Side-chain swaps in a nanobody against a heme-degrading domain-containing protein

The target is a heme-degrading domain-containing protein from the Terrabacteria group.

Target sequence: MEQFVIDRAFIDRVTYALSLSAKHNVIGYELFLYGKTLLYYCDINLSIDKASWIERKRNSCIQFENSTLDLNIKNKGDLSEFYDKYGLNTEHYCLTPGSVPIFNEHNHCVGALTITGLTPEDDHRMALKVLGIEGGL

Starting nanobody, numbered sequentially along the chain: DVQLQASGGGSVQAGGSLRLSCVASQNIEDFLMMGWYRQVPGSQRERVALIGRRLAQYAGSVEGRFTISRDNAKNSIYLQMNNLKPEDSAVYYCRAADDDVYWGQGTQVTVSS

Co-folded model of the target and the binder:
């Protein structure tokens, strides 16, 4: 699992990579760290329904400390049972890919990077690419 | 084995308040989700309130009246129930989930009109 030193340089790198991604794509994103949204963006051309996925993807990613892609794959055959097991309200949670957890150097999940606006799988790959995690393609 | 001990039930008049407590035998930070379900005889248990790592969730029928909270130092969760109504009468169960699901024994809440 990729770990990060969460400092000013990390924030600057992620901010820059997000700005490049948003220049070339119609997306929305959120950088959520230590209980706070540090960066939030919605392209003016992004539909409102696509922007609405950010909170739900992030909530699931944080709750289970795993990407929503991995959660989706692991539970694809029985999503209803998974939601019931943890009592998840689908108004606040989803397993749609596009949110990736951020682990600090002590292996604690301290946040998530969330992308919306592309295909779910491409949202996930873009989040990995922004964080510099191998397999972001 | 995980033990969940629920307490704080009782009888009250409509409009009254009760506070339920649930003490776990292990560190509650190890659970992915904790909360309260309730059951009226002849019905399925229904979700009342759950608390995860960051978010609390409520059944629509109790939102604004009930508040779930946690105290990690006491290995406990609580349900503050205000403005109680006769339809809140039920057995209330504490529930926790990690890879498995655990239930406490119930505590009876009875609300008279």

All structures and binding effects here are computer predictions, not measurements.

Q: Round 1 swaps the binder's L to Y at position 32 in CDR1 and R to I at position 95 in CDR3. What happens?

A: The variant is expected to be a far weaker binder. Originally, L32 rests against target F64 and Y86 and hydrogen-bonds through its backbone to target Q63, while R95 bonds to the backbone of target K85. Isoleucine cannot supply that side-chain bond, but the new complex is too uncertain to show a cause.

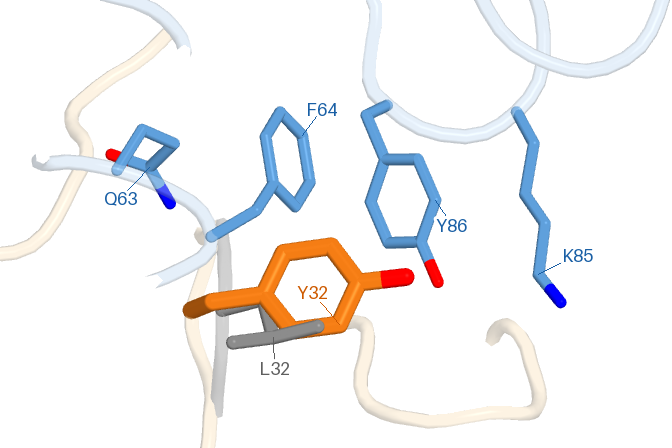
L (gray) to Y (orange) at position 32, overlaid on the earlier design's pose, with target Q63, F64, K85 and Y86 in blue. Only one of the repeated predictions is pictured each time, with dashes for its possible hydrogen bonds; some don't hold up in repeat predictions, and the text doesn't count them.

Q: What about L to F at position 32 with D to Y at position 100 in CDR3?

A: This pair comes out behind the starting design in the prediction. D100 only grazes target K85 beforehand. A rigid ring may fit position 32 less well than leucine, though the variant cannot be placed reliably.

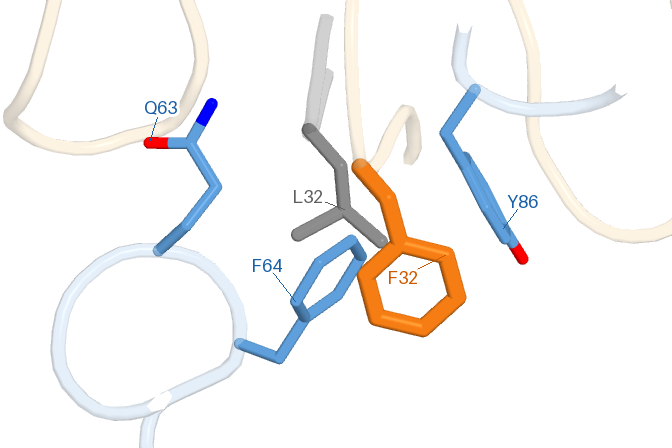
L to F at position 32, with target Q63, F64 and Y86.

Q: How do L to V at position 32 and G to S at position 52 in CDR2 fare?

A: Predicted binding is about unchanged, so the starting design stays. V32 still meets target F64 and Y86 but loses the backbone bond to Q63, while S52 gains a hydrogen bond to Q63, which glycine only brushes. With other contacts shifting too, gains and losses may cancel.

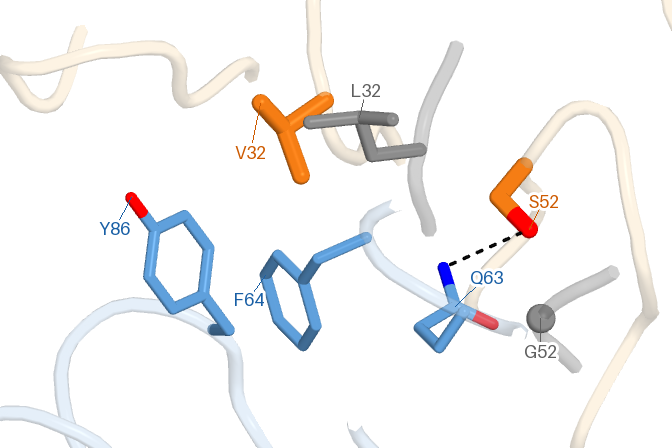
L to V at position 32 and G to S at position 52, with target Q63, F64 and Y86.

Q: Round 4 tries L to K at position 32 and R to K at position 53 in CDR2. What follows?

A: The pair is predicted to strengthen binding and becomes the best design so far. K32 keeps leucine's contacts, plausibly laying its hydrocarbon stem against the target's rings. K53 largely gives up arginine's hold on the target, including hydrogen bonds to Q63 and a salt bridge to E65, so the contacts do not explain the gain.

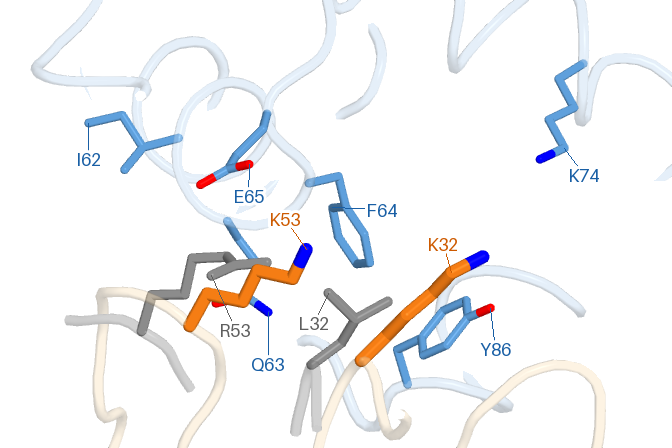
L to K at position 32 and R to K at position 53, with target Q63, F64, E65 and Y86.

Q: On this new background, what do G to R at position 52 and K to Q at position 53 do?

A: They are predicted to weaken binding greatly. Both old residues only skim target Q63. No dependable structure emerges, but arginine may need more room than the glycine site offers.

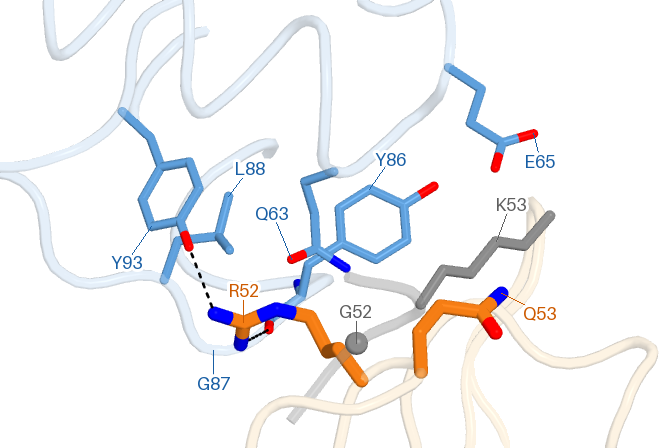
G to R at position 52 and K to Q at position 53, with target Q63, E65, Y86 and Y93.

Q: What comes of L to F at position 50 in CDR2 and K to T at position 53?

A: The prediction puts this variant far behind. Before the swap, L50 lies against target G87, a loop glycine. A ring could crowd that backbone, although the new geometry is unresolved.

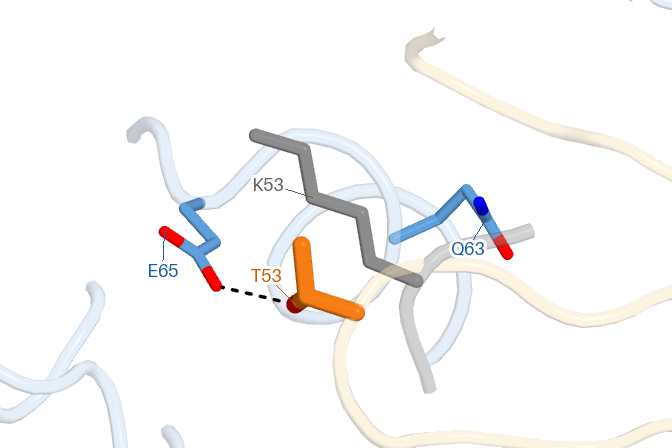
K to T at position 53, with target Q63 and E65.

Q: Round 7 pairs K to L at position 32 with Q to H at position 57 in CDR2. How does it compare?

A: A much weaker binder is expected. Q57 hydrogen-bonds to the target backbone at G87 and N89, which histidine may not reach. The modelled complex is unreliable, and the return to leucine could also contribute.

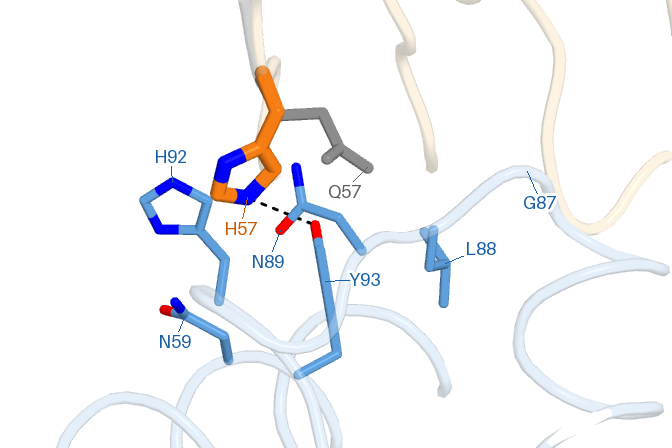
Q to H at position 57, with target G87, N89 and Y93.

Q: What is the effect of L to D at position 50 with K to L at position 53?

A: Predicted binding weakens sharply. No clear arrangement is found, but replacing the leucine beside target G87 with aspartate may bury an unpaired charge.

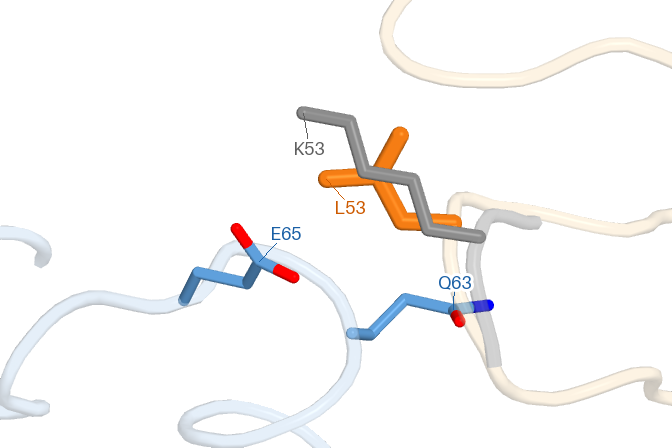
K to L at position 53, with target Q63 and E65.

Q: And L to Y at position 50 with K to R at position 53?

A: This also comes out far behind in the prediction. Arginine pairs with target E65 in the starting design, but whether it does here is unclear. Tyrosine, like phenylalanine, may be too bulky beside target G87.

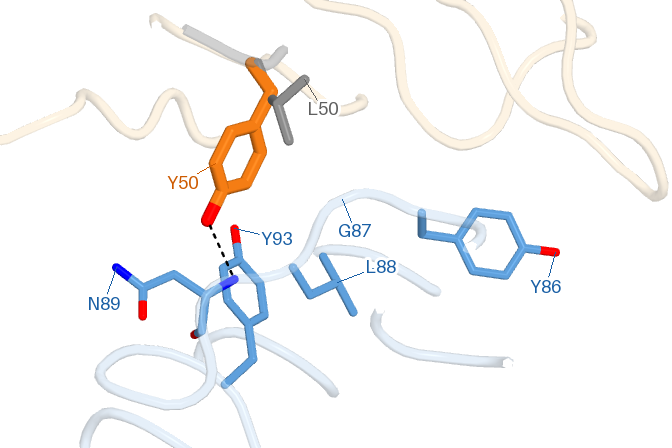
L to Y at position 50, with target Y86, G87, L88 and Y93.

Q: Round 10 combines K to L at position 32 with Q to Y at position 57. What results?

A: The swaps are predicted to weaken binding severely. As in round 7, the binder loses both K32 and the amide that bonds to target G87 and N89. Without a trustworthy structure, the cause stays open.

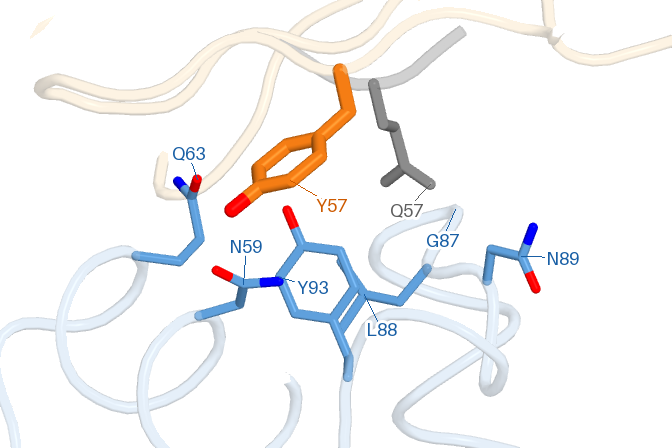
Q to Y at position 57, with target G87, N89 and Y93.

Q: How does the design respond to G to S at position 52 and D to R at position 98 in CDR3?

A: It is expected to be a far weaker binder. D98 bonds through its backbone to target Y86, and the new contacts are uncertain. Since S52 appears tolerated in round 3, the charge reversal is the likelier cause.

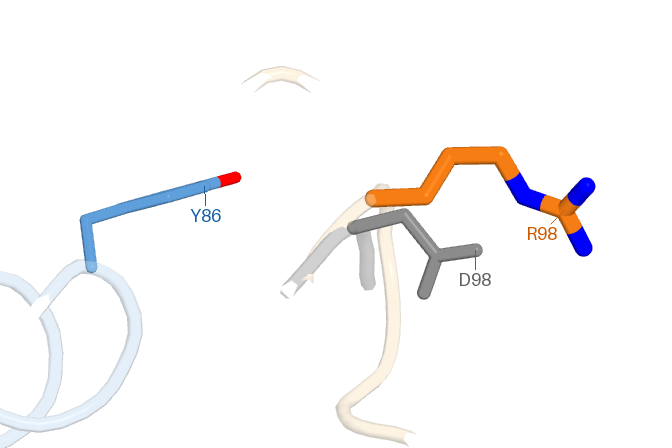
D to R at position 98, with target Y86.

Q: What about K to Y at position 32 and D to W at position 99 in CDR3?

A: In the prediction, the pair falls far behind. K32 lies along target F64 and Y86, and the backbone of D99 bonds to target K85. Two large rings may disturb this fit, though their placement is unknown.

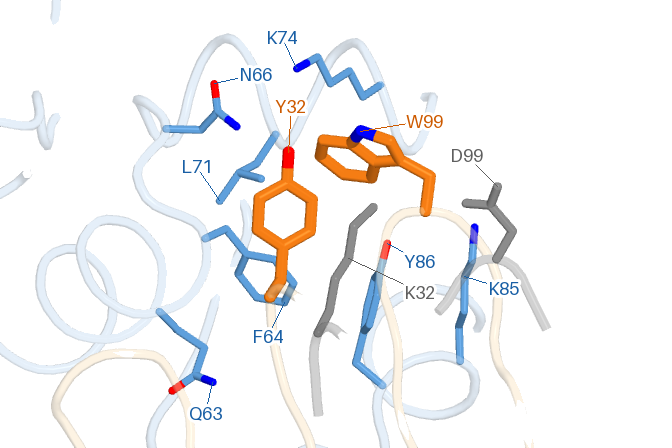
K to Y at position 32 and D to W at position 99, with target F64, K85 and Y86.

Q: Round 13 swaps M to F at position 33 in CDR1 and R to L at position 54 in CDR2. What changes?

A: The prediction is about level, and neither swap is kept. F33 retains methionine's contacts with target Q63 and Y86 and adds F64, L88 and Y93. L54 still touches target I62 and adds F32 and N59, but loses arginine's bond to the backbone of target C109. Broader contact brings no evident benefit.

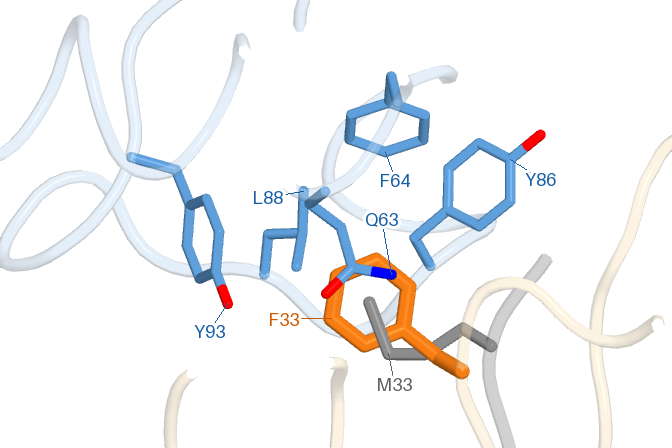
M to F at position 33, with target Q63, F64, Y86, L88 and Y93.

Q: How do L to I at position 50 and R to S at position 54 fare?

A: Expected binding stays much the same, so the round 4 design remains. Position 50 shifts its contact from target G87 to L88, while S54 makes no lasting contact. This suggests that R54 is dispensable on this background.

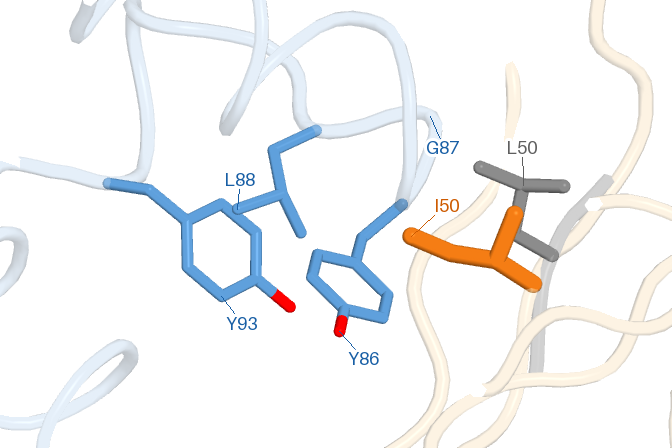
L to I at position 50, with target Y86, G87, L88 and Y93.

Q: What follows from K to I at position 32 and L to T at position 55 in CDR2?

A: A far weaker binder is predicted. Beforehand, K32 meets target F64 and Y86, and L55 meets target N59. Shorter, beta-branched side chains may fit these spots poorly, but no reliable structure confirms it.

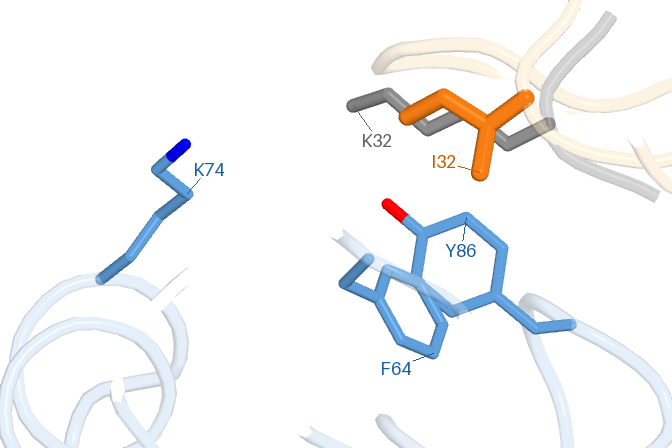
K to I at position 32, with target F64, K74 and Y86.

Q: And from L to F at position 55 with D to S at position 99?

A: This variant comes out behind in the prediction. Phenylalanine adds bulk near target N59, and serine removes a negative charge near target K85. Either could matter, as the binder's position is uncertain.

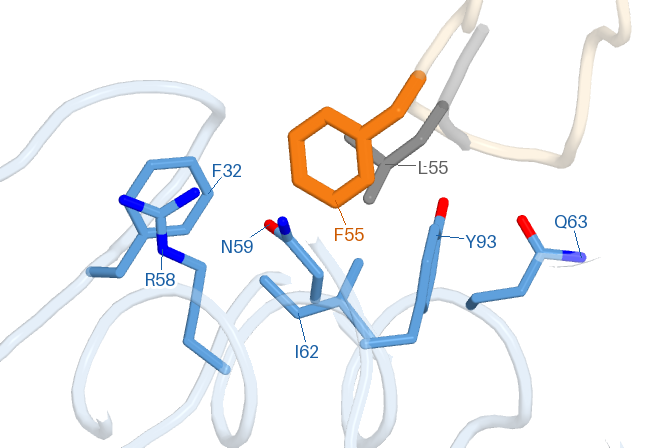
L to F at position 55, with target R58, N59, I62 and Y93.

Q: Round 17 tries A to P at position 56 and Q to E at position 57, both in CDR2. What happens?

A: The variant is expected to be a far stronger binder and becomes the best design so far. E57 trades glutamine's bonds to the target backbone at G87 and N89 for a hydrogen bond and close contact with target Y93. Binder R54 leaves target C109 and bonds to N59, despite nearing the target's positively charged R58. Like alanine, P56 makes no lasting contact, but it may stiffen the loop. Neither swap can be credited alone.

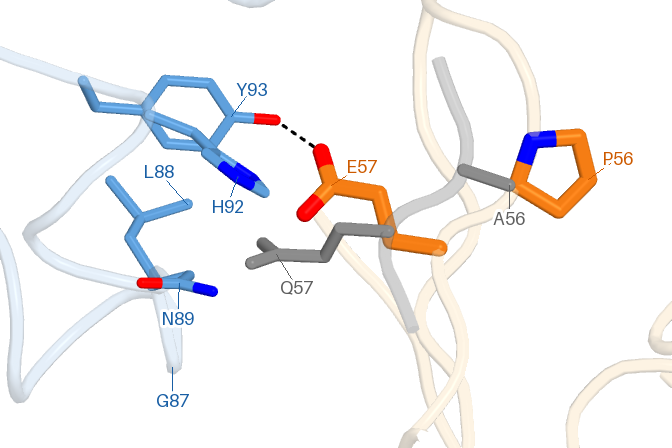
A to P at position 56 and Q to E at position 57, with target G87, N89, H92 and Y93.

The best design overall comes from round 17. It carries K32, K53, P56 and E57 and is predicted to bind far more strongly than the start, in a confidently modelled complex.

Final sequence: DVQLQASGGGSVQAGGSLRLSCVASQNIEDFKMMGWYRQVPGSQRERVALIGKRLPEYAGSVEGRFTISRDNAKNSIYLQMNNLKPEDSAVYYCRAADDDVYWGQGTQVTVSS

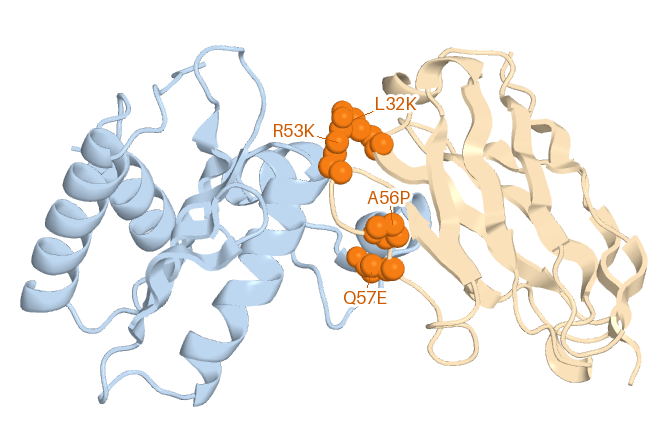
The whole final complex, with the target pale blue, the binder pale orange and side chains that differ from the start as orange spheres.

The predictions favor a binder that covers target N59 to E65 and D84 to Y93. At binder position 32, they favor a long, flexible side chain against target F64 and Y86, with a hydrophobic neighbor at 33. In CDR2, they favor K53 beside target Q63 and E65, and P56 together with a hydrogen-bonding glutamate at 57 facing target Y93. R54 also reaches target N59 and Y93 in this setting. Framework R47 bonds to the backbone of target G87, and R95 to that of target D84 and K85. The backbones of D98 and D99 hold target Y86 and K85, supported by the small hydrophobic A97 and V101.

Because every swap is tested in a pair, the cautions are tentative. The predictions disfavor aromatic rings at binder positions 32 and 57, rings or aspartate in place of leucine or isoleucine at 50, arginine at 52, and the tested replacements of L55, R95 and the CDR3 aspartates.